# Changing a minibinder against ribosomal protein uS5

A histidine, flanked by a valine and an isoleucine, stands in a strand of the bacterial small ribosomal subunit protein uS5. This strand and a nearby helix formed much of the site for a 77-residue minibinder. All structures and binding outcomes described here were computed, and none was measured by experiment.

Target sequence: MARINLNVLGELKEQVVHINRVAKVVKGGKRFGFTALVTVGDGNGHVGIGKGKAREVSEAIRKATESAKKSIQKFPIVDGKIPYQVTGRFGASKVLLRPAGSGTGVIAGNVVRSVLEACGVKDILTKSLGSNNPHNLVKATLDGLSQLRQPAEIRAERFKDKTEAAKTKGEAAPPPRPEPGTDPGPGSGPADSAQTEAAAQ

Starting binder: GKSLKEKAKEMFKKLKKSKDKYDREQVEIIEESFNEYVDDKKNKKEVLLLLKLLGNFEGAESEDYKEMYEAAKEKYQ

Co-folded model of the target and the binder:
Amino acid sequence: MARINLNVLGELKEQVVHINRVAKVVKGGKRFGFTALVTVGDGNGHVGIGKGKAREVSEAIRKATESAKKSIQKFPIVDGKIPYQVTGRFGASKVLLRPAGSGTGVIAGNVVRSVLEACGVKDILTKSLGSNNPHNLVKATLDGLSQLRQPAEIRAERFKDKTEAAKTKGEAAPPPRPEPGTDPGPGSGPADSAQTEAAAQ
Amino acid sequence: GKSLKEKAKEMFKKLKKSKDKYDREQVEIIEESFNEYVDDKKNKKEVLLLLKLLGNFEGAESEDYKEMYEAAKEKYQ
Repeated sequence: MARINLNVLGELKEQVVHINRVAKVVKGGKRFGFTALVTVGDGNGHVGIGKGKAREVSEAIRKATESAKKSIQKFPIVDGKIPYQVTGRFGASKVLLRPAGSGTGVIAGNVVRSVLEACGVKDILTKSLGSNNPHNLVKATLDGLSQLRQPAEIRAERFKDKTEAAKTKGEAAPPPRPEPGTDPGPGSGPADSAQTEAAAQ
Repeated sequence: GKSLKEKAKEMFKKLKKSKDKYDREQVEIIEESFNEYVDDKKNKKEVLLLLKLLGNFEGAESEDYKEMYEAAKEKYQ
């Protein structure tokens, strides 16, 4: 994974995805702290996530933000859209990411939305297919985004590969439910009736 | 009108009606933390951050949320 030089990115937007309290009941009272989960992104294909822990929520968020900046990755978001459907996974979390047309908006729960909006996605349909645990869900979303490739590069390579495979497997291409249809009677097919066994049928 | 605590109490009650389990749990954590911080001006930063987090939840784009957040900014200025 190539490291991103933060100095070349535009303004980074930060969003707190989740906070949690960490407390232990002990004799004489409780001890408290917070964990924070933060996304940062430039709205132009770059997004990172980070976690932080501290006694106060503001410090947990600051630590999480610093961590998120170190994890920024670039994804091929073009005009606010993803190029094709993917499913991201992490732990028991699973997220379907499906392209959508302009005007759809980001159809996602709060956690998945925070990642996608930070990344600059404007139109997308998503569905959580597994655990909604926030920590795993953000990672599952990033896993889905990591499967994306630049559209022009992917189309050019798939077209070439598909064309060559189709030529070498032309008759092996899966026939759509080949019809039982009537085989034209054996040997009574086209004008080539001179072939012996066809006439026997 | 209403004090910051009263405005916040109404907002927490509203947001805890979310149908999303994780959203409800998050609002409860924010409420508990807010109540621990709110009475001490030294906690201005923490209170404002906690109330800002509420803006991420469905239903938080209302005028009630905006009035609550402005009341918090005024109280701790």

Binder helix 2 initially lay against target His18 to Arg21 and Phe34, while helix 3 reached target Val16, Ile19, Val57 and Ser58. Changes always refer to the binder. Each mutant was built from and compared with the reference, the best design up to that point.

## I29F and E46L

Together, I29F and E46L were predicted to be deleterious. Binder Ile29 had rested against target Ile19, Asn20 and Arg21, and binder Glu46 had hydrogen-bonded to target Ser58 and the Val57 backbone. The mutant could not be placed reliably, leaving the effects of a bulkier ring and of lost hydrogen bonds unresolved.

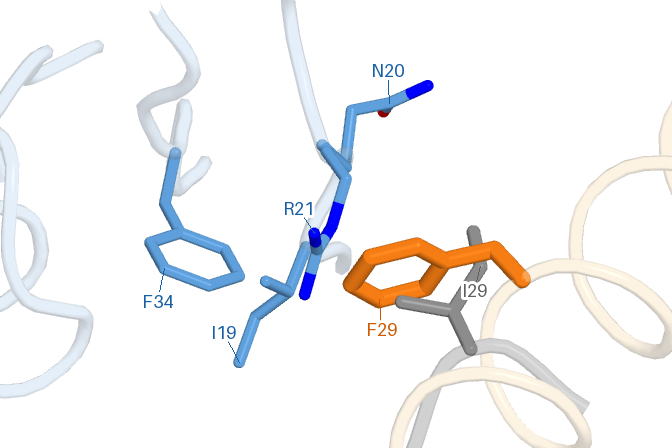
I29F near target Ile19, Asn20, Arg21 and Phe34, with the old side chain gray, the new one orange and target residues blue. Throughout, dashed lines are the polar contacts of just the one model drawn; only those that persist from model to model count as bonds in the text.

## Q26R, E32Y, E36D and Y37F

Combining Q26R, E32Y, E36D and Y37F in helix 2 gave a large predicted loss. Binder Gln26 had hydrogen-bonded to the target Ile19 backbone, Glu36 had formed a salt bridge with target Arg21, Glu32 had grazed that arginine, and Tyr37 had touched target Phe34. No dependable pose emerged, and no single change could be blamed.

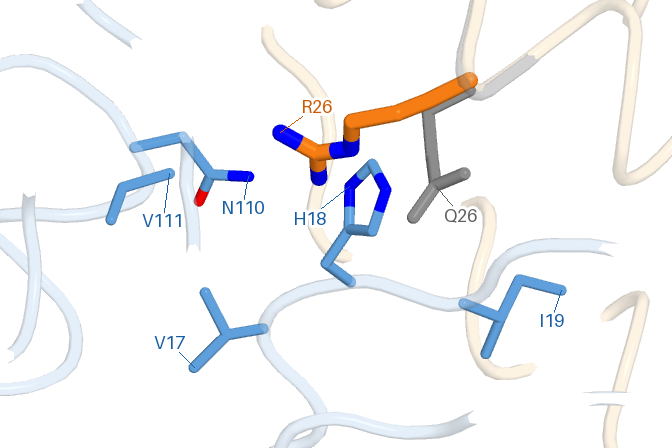
Q26R laid onto the earlier pose, near target Val17, His18 and Ile19.

## E36R

E36R was predicted to weaken binding. The salt bridge to target Arg21 gave way to two neighbouring positive charges, which probably repelled each other. Binder Ile29 lost contact with Arg21, and binder Ser33 and Tyr37 left target Phe34. A new hydrogen bond from binder Asn56 to target Gln15 apparently did not compensate.

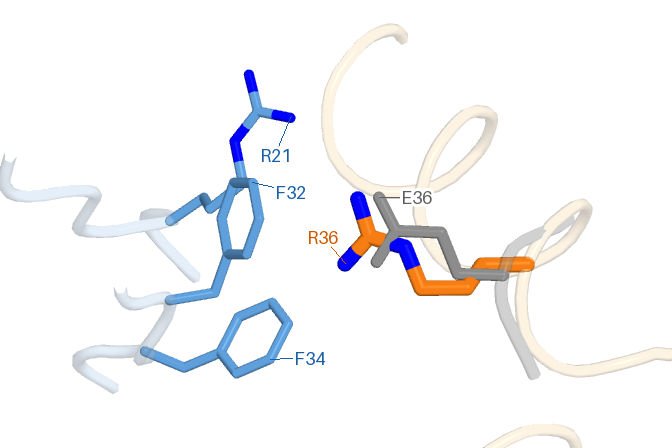
E36R near target Arg21, Phe32 and Phe34.

## E36A

The modelled interface deteriorated with E36A. Alanine could neither pair with nor repel target Arg21, and the mutant's placement was uncertain. Taken with E36R, this suggested that the salt bridge helped to hold the starting pose.

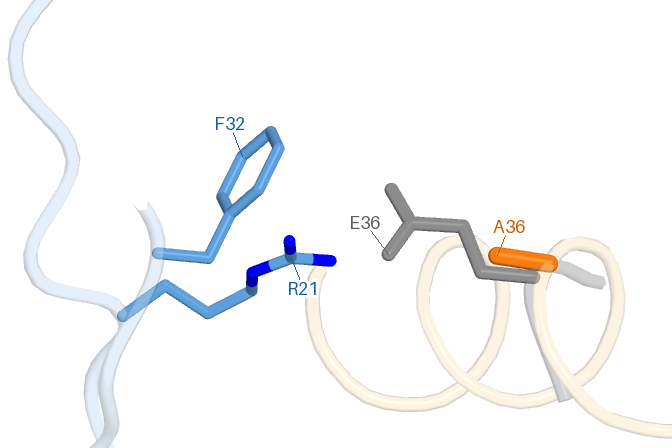
E36A laid onto the earlier pose, near target Arg21 and Phe32.

## E46D

Shortening a helix 3 side chain by E46D brought a predicted loss. Aspartate still hydrogen-bonded to target Ser58, but lost its packing against that residue and the bond to the target Val57 backbone. It thus seemed to give up useful contacts while keeping a negative charge near target Glu56.

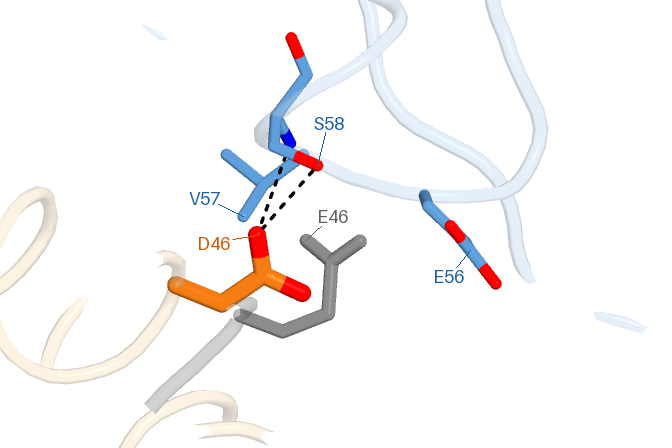
E46D near target Glu56, Val57 and Ser58.

## E46I and K75R

E46I with K75R was predicted to strengthen binding greatly, and this mutant became the reference. Binder Ile46 nestled against target Ser58 and Ile61, replacing an acid near target Glu56 with a hydrophobic contact. Position 75, in helix 4, had no lasting target contact as either residue, so E46I was the likelier cause, although it was not tested alone.

The binder also shifted. Its Tyr22 left target Asn132 to Pro134, its Ile29 gained target Phe34, its Ser33 met target Val57, and its Tyr37 hydrogen-bonded to target Ser58. In this pose binder Glu32, rather than Glu36, paired with target Arg21.

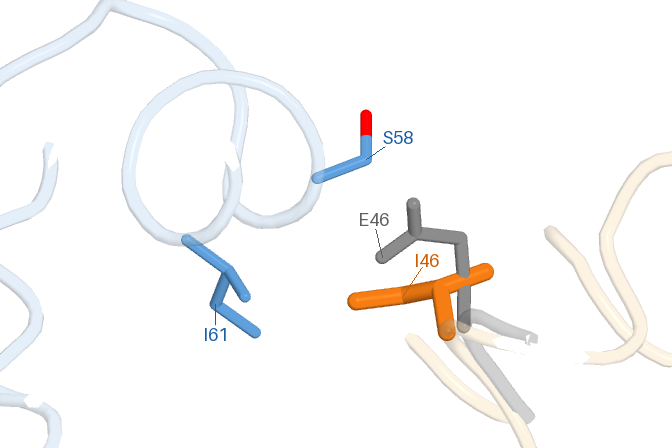
E46I near target Ser58 and Ile61, with the old binder laid onto the new pose.

## Y37F and I46L

The pair Y37F and I46L was predicted to be deleterious. Without a hydroxyl, binder Phe37 touched target Ser58 but could not hydrogen-bond to it. Binder Leu46, branched differently from isoleucine, kept Ser58 but lost target Ile61. Either difference could have contributed.

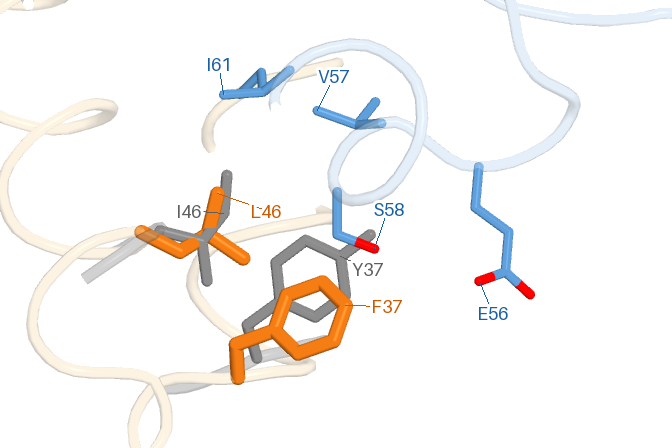
I46L and Y37F near target Glu56, Val57, Ser58 and Ile61.

## Q26M, I46H, L49S and N56H

A large predicted loss followed Q26M, I46H, L49S and N56H. In the reference, binder Gln26 hydrogen-bonded to target His18 and Ile19, and binder Asn56 met target Asn110. Binder Ile46 lay against target Ile61, and binder Leu49 against target Glu14 and Val16. The mutant had no trustworthy pose, plausibly because it gave up a hydrogen-bonding amide and two aliphatic side chains at once.

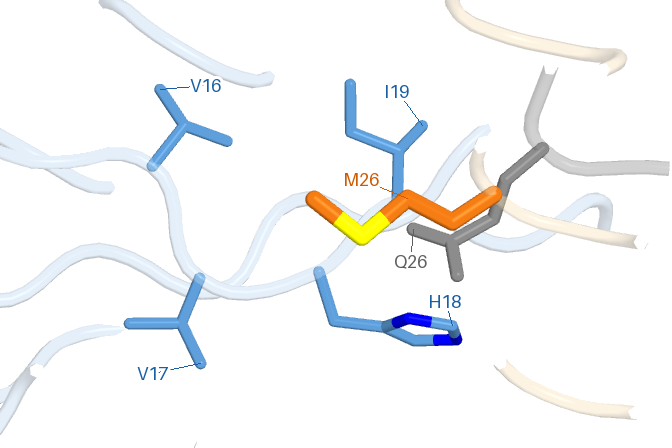
Q26M near target Val16, Val17, His18 and Ile19.

## L49D and N56Q

With L49D and N56Q, the modelled interface deteriorated sharply. Binder Asp49 only brushed target Val16 and Ile61, the pose moved, and binder Ile46 lost Ile61. Binder Gln56 kept the backbone hydrogen bond to target Asn110 but not the packing. A short, charged side chain was probably a poor substitute for leucine beside Val16, though the two effects were not separated.

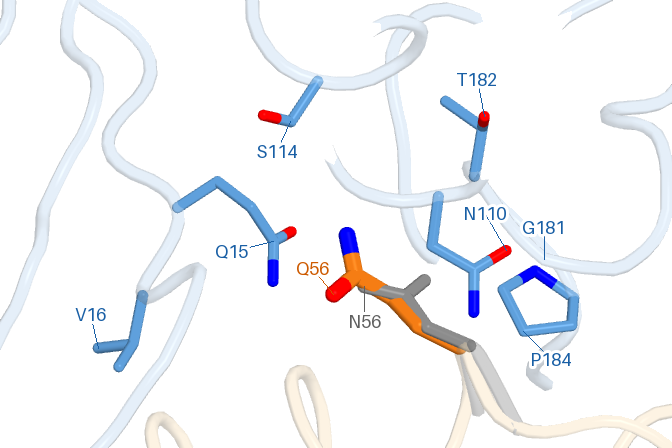
N56Q near target Gln15, Val16 and Asn110, with the old binder laid onto the new pose.

## I29L

I29L alone was predicted to weaken binding. Leucine retained target Ile19, Asn20 and Phe34 but lost Arg21, while binder Tyr22 gained packing and a hydrogen bond with target His18. Since the two isomers are similarly hydrophobic, isoleucine's shape probably fitted this surface better.

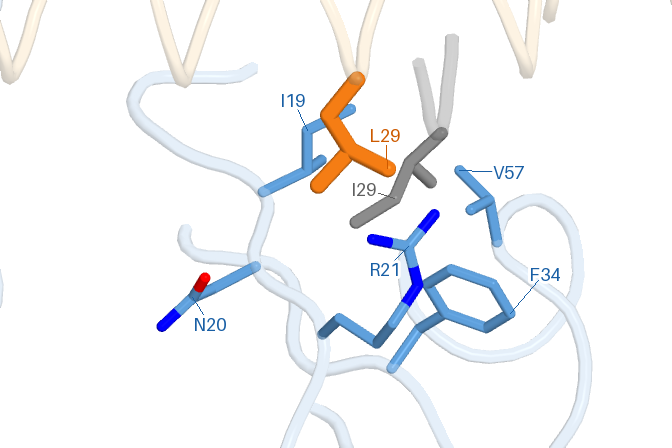
I29L near target Ile19, Asn20, Arg21 and Phe34.

## Q26N, E32Q, S33N and L49E

The changes Q26N, E32Q, S33N and L49E were predicted to be strongly deleterious. They shortened the amide that reached target Ile19, neutralized the partner of target Arg21, enlarged the residue facing target Val57 and put a charge beside target Val16. Any of these could have mattered, and the mutant's position was too uncertain to tell.

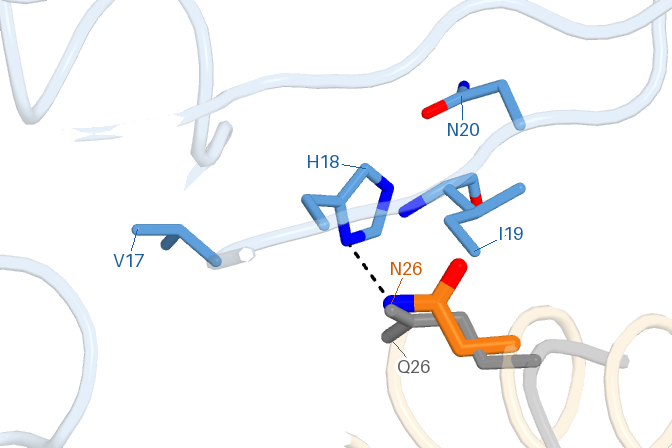
Q26N near target Val17, His18, Ile19 and Asn20.

## Q26F, E32N, I46A and L53A

Q26F, E32N, I46A and L53A together produced a large predicted loss. Binder Phe26 spread over target Val16 to Ile19 but lacked glutamine's hydrogen bonds, and binder Asn32 lost the salt bridge to target Arg21. Binder Ala46 scarcely reached target Ser58, while binder Ala53 kept Val16 alone of leucine's target partners, Val16, Val17 and Ile19. The pose shifted, and binder Tyr37 left Ser58. The ring's broad contact apparently could not repay these losses.

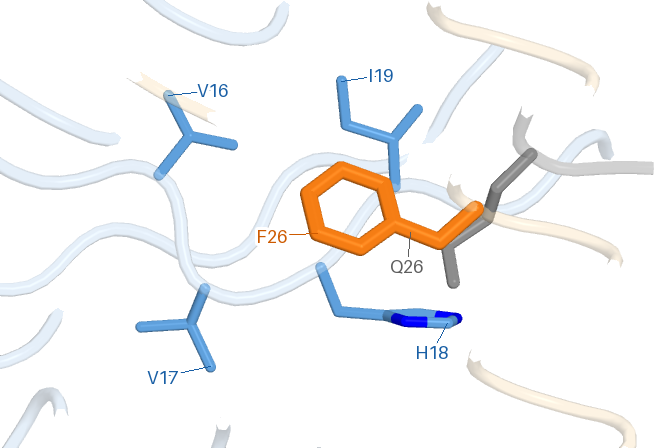
Q26F near target Val16, Val17, His18 and Ile19.

## S33A, E36K, Y37L and K45R

The modelled interface improved with S33A, E36K, Y37L and K45R, and all four were carried into the new reference. Binder Ala33 offered target Val57 a small nonpolar surface. Binder Arg45 kept lysine's salt bridge with target Glu14 and added packing against it, and binder Tyr22 engaged target His18. No change could be credited individually.

Binder Leu37 touched target Ser58 without hydrogen bonds, so tyrosine's hydroxyl was dispensable in this combination. Position 36 had no persistent contact before or after, which may explain why a positive charge was tolerated now that Glu36 no longer paired with target Arg21.

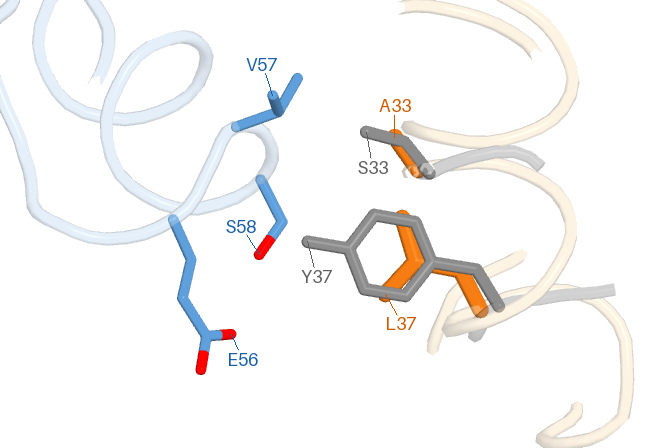
Y37L and S33A near target Glu56, Val57 and Ser58.

## L49E

On its own, L49E was predicted to weaken binding greatly. Glutamate hydrogen-bonded to the target Val16 backbone but lost leucine's packing against Val16 and Glu14. Exchanging hydrophobic cover for an acid near acidic Glu14 was probably costly, consistent with the earlier mutants carrying polar residues here.

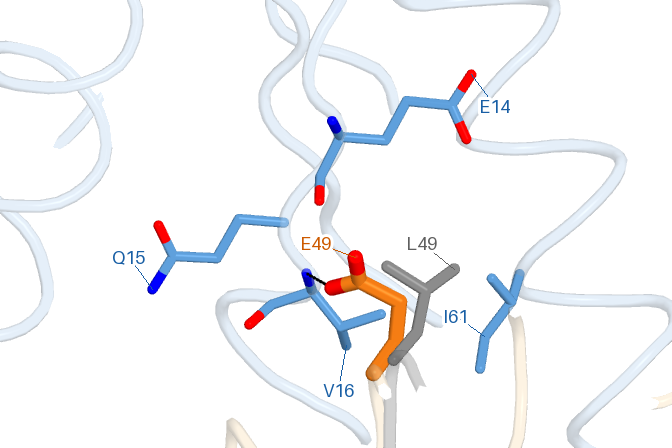
L49E near target Glu14, Gln15, Val16 and Ile61.

## A60G and K66E

A predicted loss accompanied A60G and K66E. Neither original residue had a regular target contact. Binder Gly60, in a loop, still had none, whereas binder Glu66 in helix 4 gained a salt bridge with target Lys127. The contacts did not explain the result, though glycine may have loosened the loop.

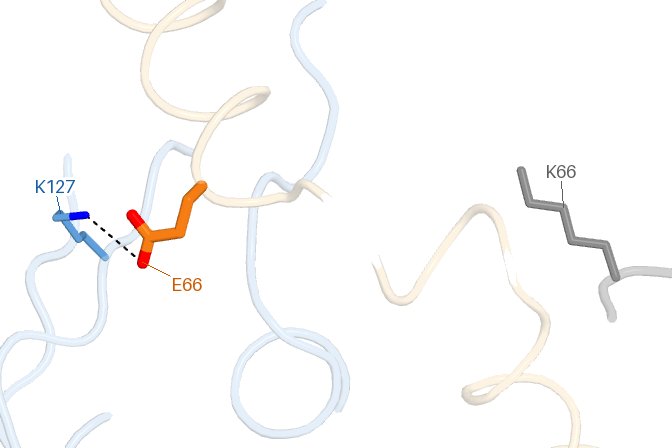
K66E near target Lys127, with the old binder laid onto the new pose.

## I29L, A33F, L37F and L49F

Introducing I29L, A33F, L37F and L49F was predicted to be strongly deleterious. Binder positions 33, 37 and 49 had faced target Val57, Ser58 and Val16, respectively, and three rings may have crowded these surfaces. No reliable pose was available to check this, and I29L had already been unfavorable alone.

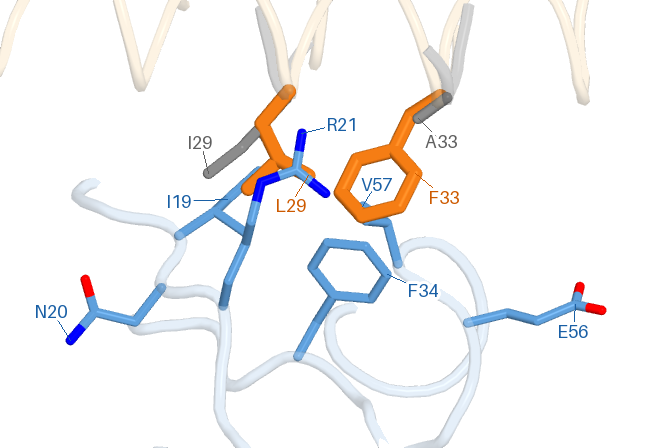
I29L and A33F laid onto the earlier pose, near target Ile19, Arg21, Phe34 and Val57.

## R45F and I46V

R45F with I46V was predicted to weaken binding. Binder Phe45 still lay against target Glu14 but could not form a salt bridge. Binder Val46 kept target Ser58 and Ile61 and added Arg62, and binder Lys52 gained a hydrogen bond to the Glu14 backbone. The lost charge pair was a plausible cause, although valine's smaller size could also have counted.

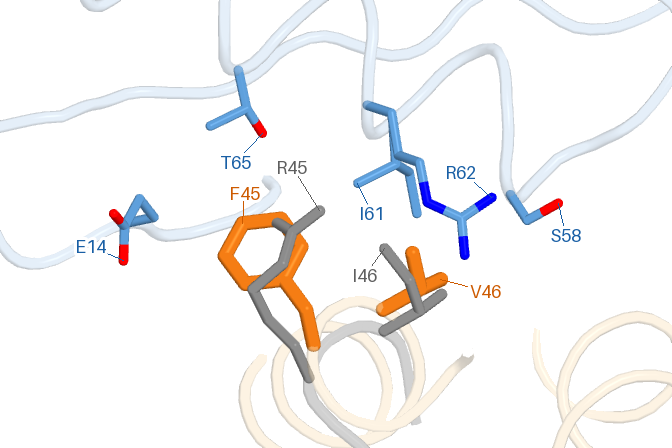
I46V and R45F near target Glu14, Ser58, Ile61 and Arg62.

## Y22D

Y22D in helix 2 gave a predicted gain and was kept. Aspartate retained a hydrogen bond to target His18 while giving up tyrosine's packing against it. A carboxylate may be the better partner for this histidine, but the contacts alone did not account for the gain.

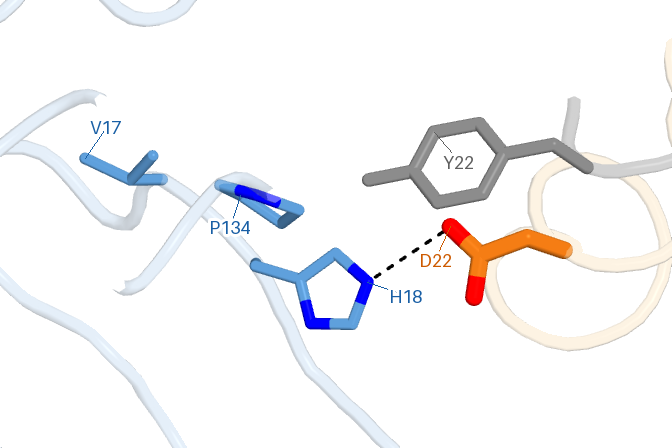
Y22D near target Val17, His18 and Pro134.

## The resulting design

The best design overall carried Y22D, S33A, E36K, Y37L, K45R, E46I and K75R. It was predicted to bind far better than the start, with a confidently modelled interface in which binder Lys36 now formed a salt bridge with target Glu56.

Final binder: GKSLKEKAKEMFKKLKKSKDKDDREQVEIIEEAFNKLVDDKKNKRIVLLLLKLLGNFEGAESEDYKEMYEAAKERYQ

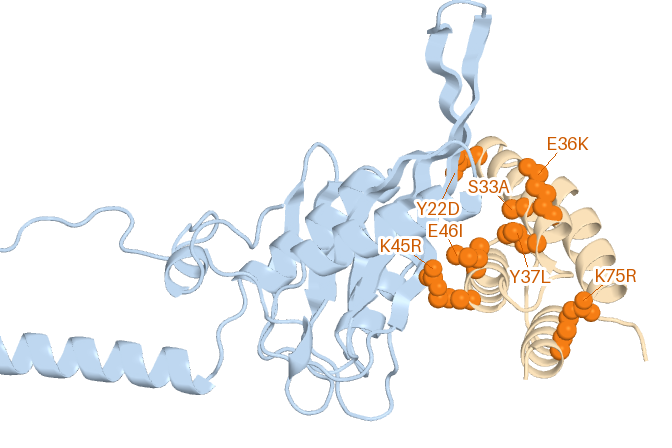
The final complex, with the target pale blue, the binder pale orange and side chains that differ from the start shown as orange spheres.

## What the target wants from a binder

The predictions favored an aliphatic core on binder helices 2 and 3: Ile29 against target Ile19 and Phe34, Ile46 and Leu50 against target Ile61, Leu49 against target Val16, and Leu53 across target Val16, Val17 and Ile19. Binder Ala33 and Leu37 suited target Val57 and Ser58. Single changes supported Ile29 and Leu49 most directly, while the other choices rested on combined changes or contacts alone.

Around this core, the models favored complementary polar groups. Binder Asp22 bonded to target His18, Gln26 to the target Ile19 backbone, and Asn56, through a backbone hydrogen bond, to target Asn110. Binder Glu32, Lys36 and Arg45 paired with target Arg21, Glu56 and Glu14, respectively.

The predictions argued against acids at binder positions 46 and 49, leucine at 29, a positive charge facing target Arg21, and several new aromatic rings at once. They also disfavored trading core packing for an isolated hydrogen bond.